Side-chain replacements in an antibody Fv against a VOC domain-containing protein

The target, a VOC domain-containing protein from Actinomycetes: MDVTRVLMVAPVRDIDIAVAWYERLLGRPADRRPMASLADWHLTASGWLQVFEDPAHAGSTLLNLEVPSLDEALSEVAERGLTAGPVQTGGVRTRFAALEDPDGNRVTLLENPVA

The starting Fv, numbered sequentially along each chain: VH: EVKLEESGGGLVQPGGSMKLSCAASGFKFRPAPFDWVRQSPEKGLEWVAEITPGTDSSAIHYAESVKGRFTVSRDDSKSSVYLQMNSLRAEDTGIYYCSGLLSFYWGQGTLVTVSA VL: QVVLTQSPGIMSASPGEKVTITCSASSSVSSVYWFQQKPGTSPKLWIYSTSQLVSGVPARFRGSGSGTSYSLTISRMEAEDAATYYCQQYYYGKLTFGGGTKLEIK

Predicted complex (target, then binder):
Amino acid sequence: MDVTRVLMVAPVRDIDIAVAWYERLLGRPADRRPMASLADWHLTASGWLQVFEDPAHAGSTLLNLEVPSLDEALSEVAERGLTAGPVQTGGVRTRFAALEDPDGNRVTLLENPVA
Amino acid sequence: EVKLEESGGGLVQPGGSMKLSCAASGFKFRPAPFDWVRQSPEKGLEWVAEITPGTDSSAIHYAESVKGRFTVSRDDSKSSVYLQMNSLRAEDTGIYYCSGLLSFYWGQGTLVTVSA
Amino acid sequence: QVVLTQSPGIMSASPGEKVTITCSASSSVSSVYWFQQKPGTSPKLWIYSTSQLVSGVPARFRGSGSGTSYSLTISRMEAEDAATYYCQQYYYGKLTFGGGTKLEIK
Repeated sequence: MDVTRVLMVAPVRDIDIAVAWYERLLGRPADRRPMASLADWHLTASGWLQVFEDPAHAGSTLLNLEVPSLDEALSEVAERGLTAGPVQTGGVRTRFAALEDPDGNRVTLLENPVA
Repeated sequence: EVKLEESGGGLVQPGGSMKLSCAASGFKFRPAPFDWVRQSPEKGLEWVAEITPGTDSSAIHYAESVKGRFTVSRDDSKSSVYLQMNSLRAEDTGIYYCSGLLSFYWGQGTLVTVSA
Repeated sequence: QVVLTQSPGIMSASPGEKVTITCSASSSVSSVYWFQQKPGTSPKLWIYSTSQLVSGVPARFRGSGSGTSYSLTISRMEAEDAATYYCQQYYYGKLTFGGGTKLEIK
């Protein structure tokens, strides 16, 4: 099996509310809306975020986004009206903070030290 | 069906207190952000306060004009948001709306009149 | 705090006319929302994220802009479009609204 891309999916109840929220998270509109019920952000060449209207599974996903600077990312999302939880430190000095979208999908922003 | 329903408005004297409620239904309450917005003929639409859920506690912000006098809170067990208004002034008169889910939904509003 | 200035404050348009309402921000913002409000009712979100029509909003409506300059356009005015329109922006824990534009039908 040759895998060319990994897609993270956030199932949501209402695609328009979710698109508005993820635009605030990421600081830019979706790259594509392939269907009325689906929106894509092409975060890296091989890592995409999809937001999918699926009321039965809304809020069921945990998403991790590694960023180069957690403090800068938190400042940016705060400027766009989002609120993260407290910064925590994990093993090997990983720093992270979580947000929840309106359906309860957890988005964790994390910063790893460079070895 | 998403519904937001404000209650608790009425007539109050300057310096008095009043508590508004917003009952929410038709969506998962706990992760949802809410705002209070008021409207008057003189000032139009004016944001009053926000309450956005966090992992440990909610993030709360107030308009400068109400800071120190108003307190927003939420009760997840009742799916409700509240606005406690103290030291009321004539300029606080208006229709108070509960707005949720990034302004996609608004209640019908509740009228607050501050008059001697 | 970001101040939103709408122009004009009041305007009239005949059926079929193109209508443009502007919203200027005192400093750069990420996007704006637009609300329609008719007398005796609460505001309704009409356009979100600058240009995205809320489901059920007629295709004759268009939102555009960036930075400090935003607009709502109606390609052909209809009687049901008579309402007050507000712009709103979301910036670091603060919502701010424009002063409104009352659009009347001639």

All structures and effects on binding here are computed predictions, not measurements.

1. The first variant is VH L101I/VL S30D. VH Leu101, in CDR-H3, rests against target Ile17, while VL Ser30 only grazes target Arg80. Under this pair, predicted binding is far worse, and the starting Fv remains the working design. No reliable binding geometry emerges. Isoleucine branches closer to the backbone than leucine and may fit poorly against the target helix, but the aspartate could also be responsible.

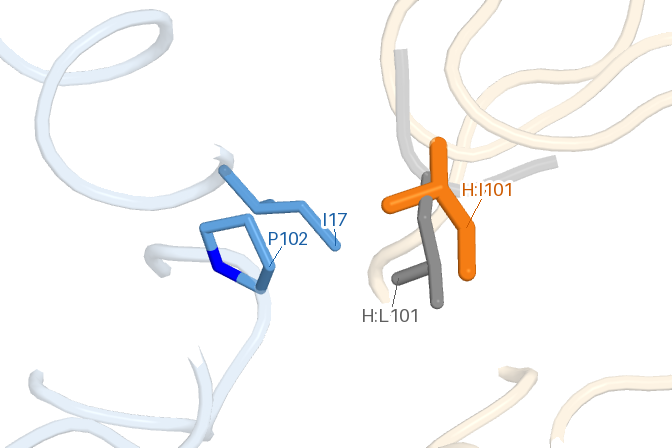
VH L101I beside target Ile17 and Pro102, with the old side chain gray, the new one orange and target residues blue. Here and below, any dashes link polar atoms that lie close in one sampled model; only those that persist from model to model count as bonds in the text.

2. In VH T52H/VL Y48D, the original threonine lightly touches target Thr83. VL Tyr48, a framework residue, hydrogen-bonds to target Asp16 and lies against Asp16 and Ala20. The variant is predicted to be strongly affinity-lowering. The Fv cannot be placed with confidence, plausibly because aspartate gives up the ring's packing and brings negative charge toward Asp16.

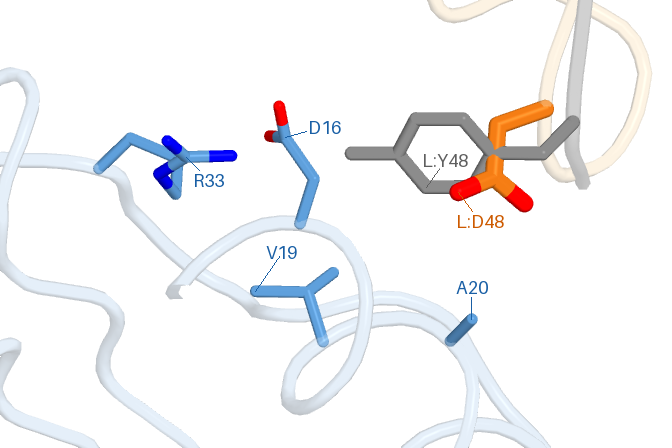
VL Y48D, overlaid on the earlier pose, with target Asp16, Val19, Ala20 and Arg33.

3. VH F104L/VL Y90R replaces two aromatics. VH Phe104 covers target Asp16, Ile17 and Ala20, and VL Tyr90 sits against target Arg24 and Gly81. The predicted verdict is a badly impaired binder. Its contacts are too uncertain to read. Leucine may cover the helix less fully, and the new arginine may be repelled by Arg24.

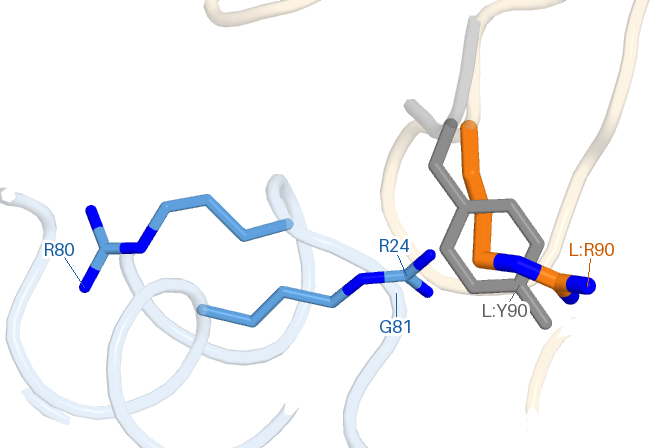
VL Y90R, overlaid on the earlier pose, with target Arg24, Arg80 and Gly81.

4. Next is VH Y105S/VL S49N. VH Tyr105 leans on target Ile17, and VL Ser49, in CDR-L2, hydrogen-bonds to target Glu23. For this pair, the model expects binding to fall sharply. It finds no dependable arrangement of the complex. Removing the tyrosine ring probably uncovers part of Ile17, while asparagine may have the wrong reach to reproduce the serine's bond.

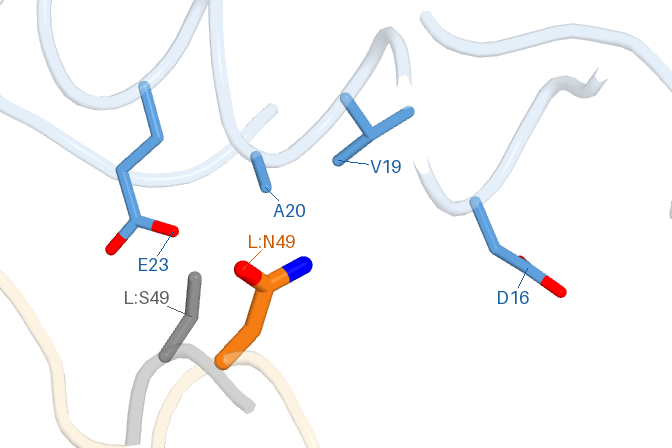
VL S49N with target Asp16, Val19, Ala20 and Glu23.

5. VH R30N/VL Y48K replaces the CDR-H1 arginine that forms a salt bridge with target Glu100, along with the tyrosine over target Asp16 and Ala20. Under these replacements, modelled binding is much worse. No convincing complex appears. Asparagine cannot keep the salt bridge, and although lysine complements Asp16 in charge, it may be a poor substitute for a flat ring.

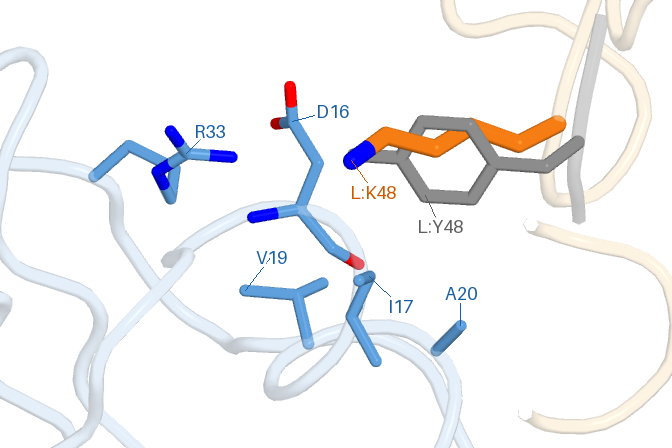
VL Y48K, overlaid on the earlier pose, with target Asp16, Ile17, Val19, Ala20 and Arg33.

6. VH L101H/L102E changes neighboring CDR-H3 leucines, the first touching target Ile17 and the second target Ala20, Trp21 and Arg24. The variant is computed to be severely affinity-lowering. Its placement is unresolved. Glutamate could in principle pair with Arg24, but burying two polar side chains on this largely hydrophobic patch probably costs more than such a pairing returns.

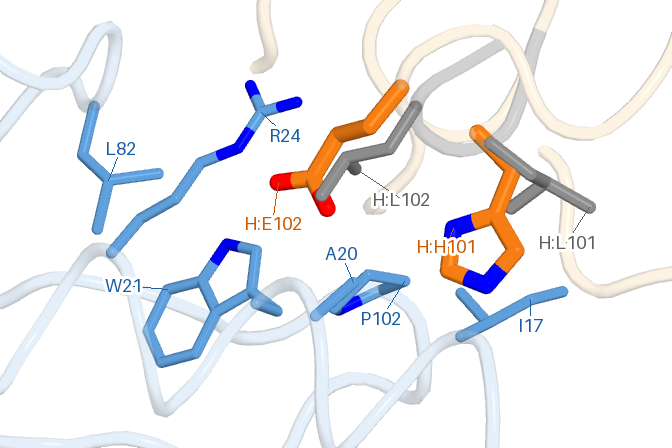
VH L101H/L102E, overlaid on the earlier pose, with target Ile17, Ala20, Trp21 and Arg24.

7. In VH P31R/L102Y, the outgoing proline contacts target Pro102 and Gly104, and the leucine contacts target Ala20, Trp21 and Arg24. The model's verdict is a greatly impaired binder. There is no trustworthy structure to inspect. Arginine may be too long for the proline's close fit, or the tyrosine hydroxyl may lack a partner, and the pairing leaves either possibility open.

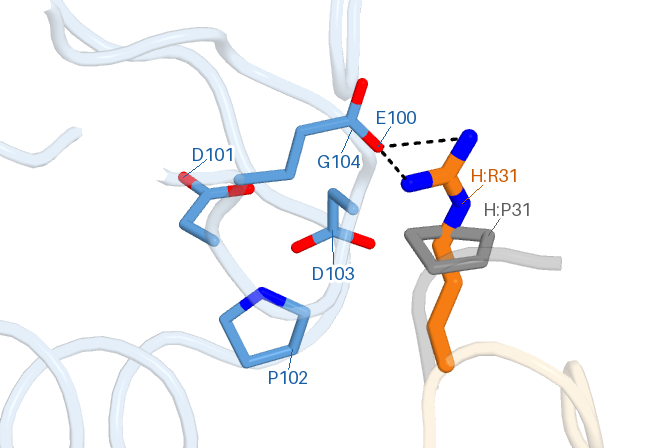
VH P31R with the target stretch from Glu100 to Gly104.

8. VH T55V/VL S49G alters a CDR-H2 threonine with no consistent target contact and the serine bonded to target Glu23. Here the model expects binding to fall steeply, so the working design is still the starting Fv. The variant's docking is uncertain. Glycine has no hydroxyl for Glu23 and may loosen CDR-L2, though an indirect effect of the valine cannot be excluded.

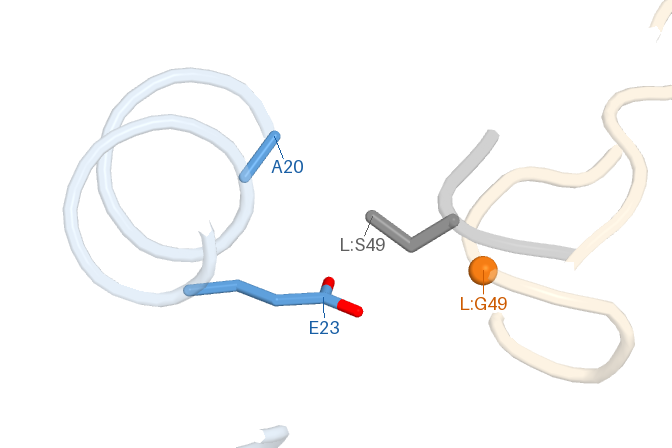
VL S49G with target Ala20 and Glu23.

9. Next comes VH P33N/VL Y92K. VH Pro33 makes no lasting target contact, while VL Tyr92, in CDR-L3, lies against target Glu79 and shares a backbone-to-backbone hydrogen bond with it. Under this pair, predicted binding is far better, and the variant becomes the working design. VH Asn33 hydrogen-bonds to the backbone of target Gly81. VL Lys92 keeps the tyrosine's packing and backbone bond and adds a salt bridge to Glu79, while VL Tyr90 gains contact with target Arg80. The likely benefit is new polar pairing on top of existing contacts, though neither replacement can be credited alone.

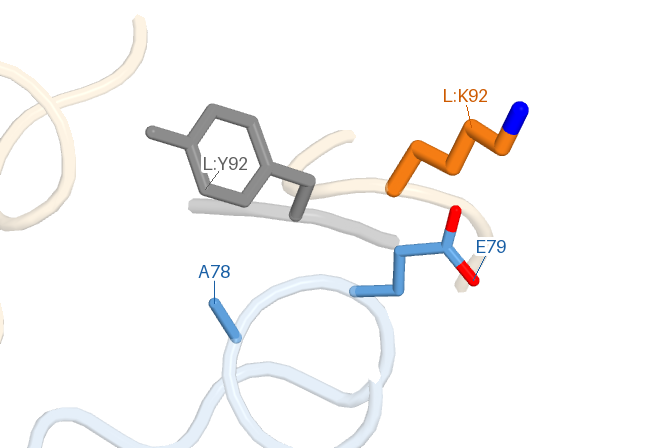
VL Y92K with target Ala78 and Glu79.

10. VH P31V/A32V changes adjacent CDR-H1 positions. In the new working design, VH Pro31 sits against target Glu100 and Pro102, and VH Ala32 has no regular partner on the target. The variant is predicted to be affinity-lowering and is dropped. VH Val31 touches the same residues as the proline and VH Val32 gains no stable contact, so the contacts do not explain the loss. Proline's rigidity may help shape the loop.

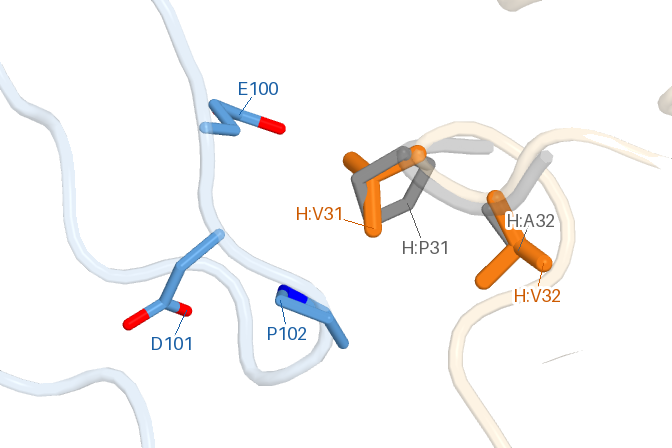
VH P31V/A32V with target Glu100, Asp101 and Pro102.

11. VL L53R/S55D falls in CDR-L2. VL Leu53 just brushes target Asp16, whereas VL Ser55 hydrogen-bonds to it through both backbone and side chain. The computed verdict is a heavily impaired binder, which is set aside. VL Arg53 still only brushes Asp16, and VL Asp55 keeps just the backbone bond. The Fv shifts, and VH Lys28 loses contact with target Gly104. The likeliest cause is trading a hydrogen-bond donor for a carboxylate beside another carboxylate.

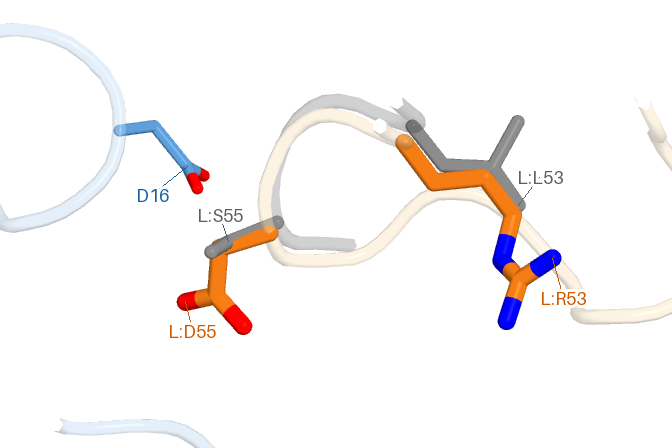
VL L53R/S55D with target Asp16.

12. VL L53Y/Y90E replaces the same leucine at the edge of target Asp16, together with VL Tyr90, which now lies against target Arg80 and Gly81 and hydrogen-bonds to the Gly81 backbone. For this variant, the model expects binding to fall, and the working design stands. VL Tyr53 hardly reaches Asp16, and VL Glu90 exchanges the tyrosine's contacts for a salt bridge with target Arg24. Elsewhere, VH Lys28 leaves target Gly104 and VL Ser55 loses a hydrogen bond to Asp16. The new charge pair apparently does not repay these losses.

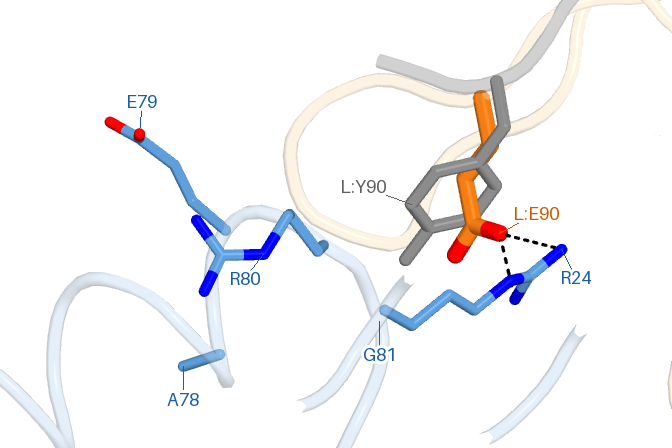
VL Y90E with target Arg24 and Ala78 through Gly81.

13. VL Y90K/Y91I removes two CDR-L3 tyrosines, the first engaging target Arg80 and Gly81 and the second only skimming target Glu79. Under these replacements, expected binding is far worse, and neither is kept. The model does not settle on a credible complex. Lysine would lose the ring's packing and put positive charge near target Arg24 and Arg80, as arginine would have in variant 3.

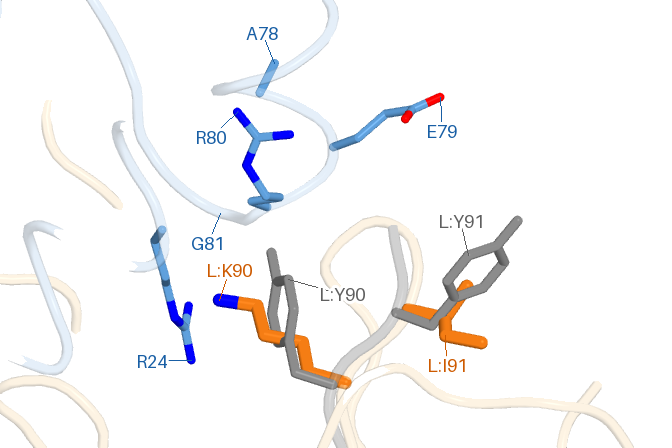
VL Y90K/Y91I, overlaid on the earlier pose, with target Arg24 and Ala78 through Gly81.

14. In VH S58P/L102F, the original CDR-H2 serine makes glancing contact with target Thr83, and the leucine lies against target Ala20, Trp21 and Arg24. The variant is predicted to be affinity-enhancing and becomes the working design. VH Phe102 keeps Trp21 and Arg24 and reaches target Leu82 in place of Ala20, while VH Leu101 gains target Pro102. VH Pro58 has no persistent contact, although it could stiffen its loop. A larger nonpolar side chain plausibly fills the hydrophobic patch better. If so, the trouble in variant 7 lies with the tyrosine's hydroxyl or the accompanying VH P31R, rather than with the ring.

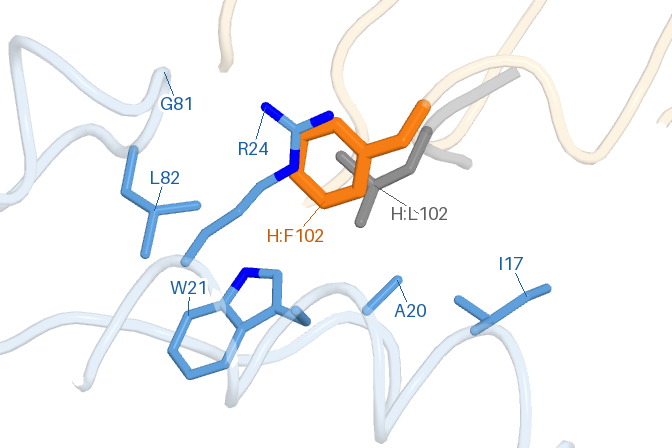
VH L102F with target Ile17, Ala20, Trp21, Arg24, Gly81 and Leu82.

15. VH P31G/VL Y90E replaces the proline now resting on target Glu100, Asp101 and Pro102, and the tyrosine on target Arg80 and Gly81. For this pair, the model expects binding to fall a long way. VH Gly31 holds no steady contact, and VL Glu90 again pairs with target Arg24. VH Arg30 loses its salt bridge to Glu100, and VH Phe102 loses target Leu82. Glycine may make CDR-H1 too flexible to position Arg30, adding to the probable cost of removing the tyrosine.

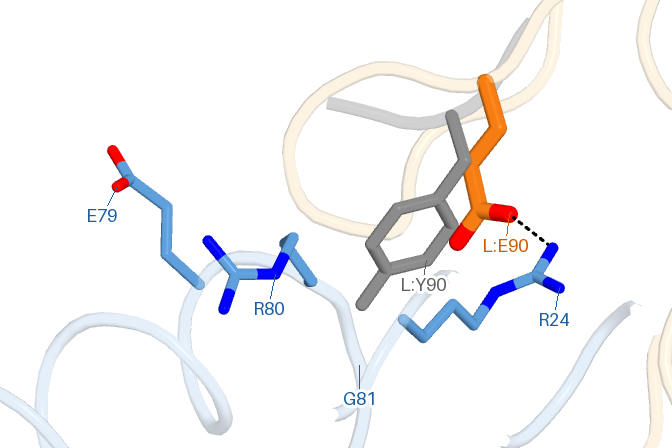
VL Y90E with target Arg24, Glu79, Arg80 and Gly81.

The best design overall is variant 14, which carries VH P33N/S58P/L102F and VL Y92K. Its interface is modelled with confidence, and its predicted binding is far better than that of the starting Fv.

Its sequence: VH: EVKLEESGGGLVQPGGSMKLSCAASGFKFRPANFDWVRQSPEKGLEWVAEITPGTDSPAIHYAESVKGRFTVSRDDSKSSVYLQMNSLRAEDTGIYYCSGLFSFYWGQGTLVTVSA VL: QVVLTQSPGIMSASPGEKVTITCSASSSVSSVYWFQQKPGTSPKLWIYSTSQLVSGVPARFRGSGSGTSYSLTISRMEAEDAATYYCQQYYKGKLTFGGGTKLEIK

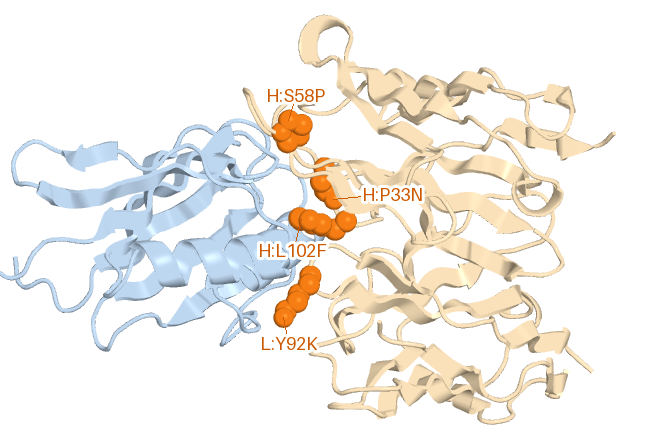
The final complex, with the target pale blue, the binder pale orange and side chains that differ from the start as orange spheres.

Against this target, the predictions favor a hydrophobic CDR-H3 laid along the helix bearing Ile17, Ala20 and Trp21. VH Leu101, Phe104 and Tyr105 gather around target Ile17, and a nonpolar ring at VH 102 spans target Trp21, Arg24 and Leu82. Around that core, they favor tyrosines at VL 48 and VL 90 and a rigid proline at VH 31.

They also favor matching the target's acidic residues: positive side chains at VH 30 for Glu100 and VL 92 for Glu79, and small hydroxyl donors at VL 49 for Glu23 and VL 55 for Asp16. Asparagine at VH 33 can reach the target backbone, although that bond is not among the final model's contacts.

The predictions disfavor acids near target Asp16, polar or charged residues in the CDR-H3 core, and either charge in place of VL Tyr48 or Tyr90, even where a new salt bridge forms. Because every variant changes two residues, each single-position preference is an inference, but both predicted gains add contacts while preserving most of the existing packing.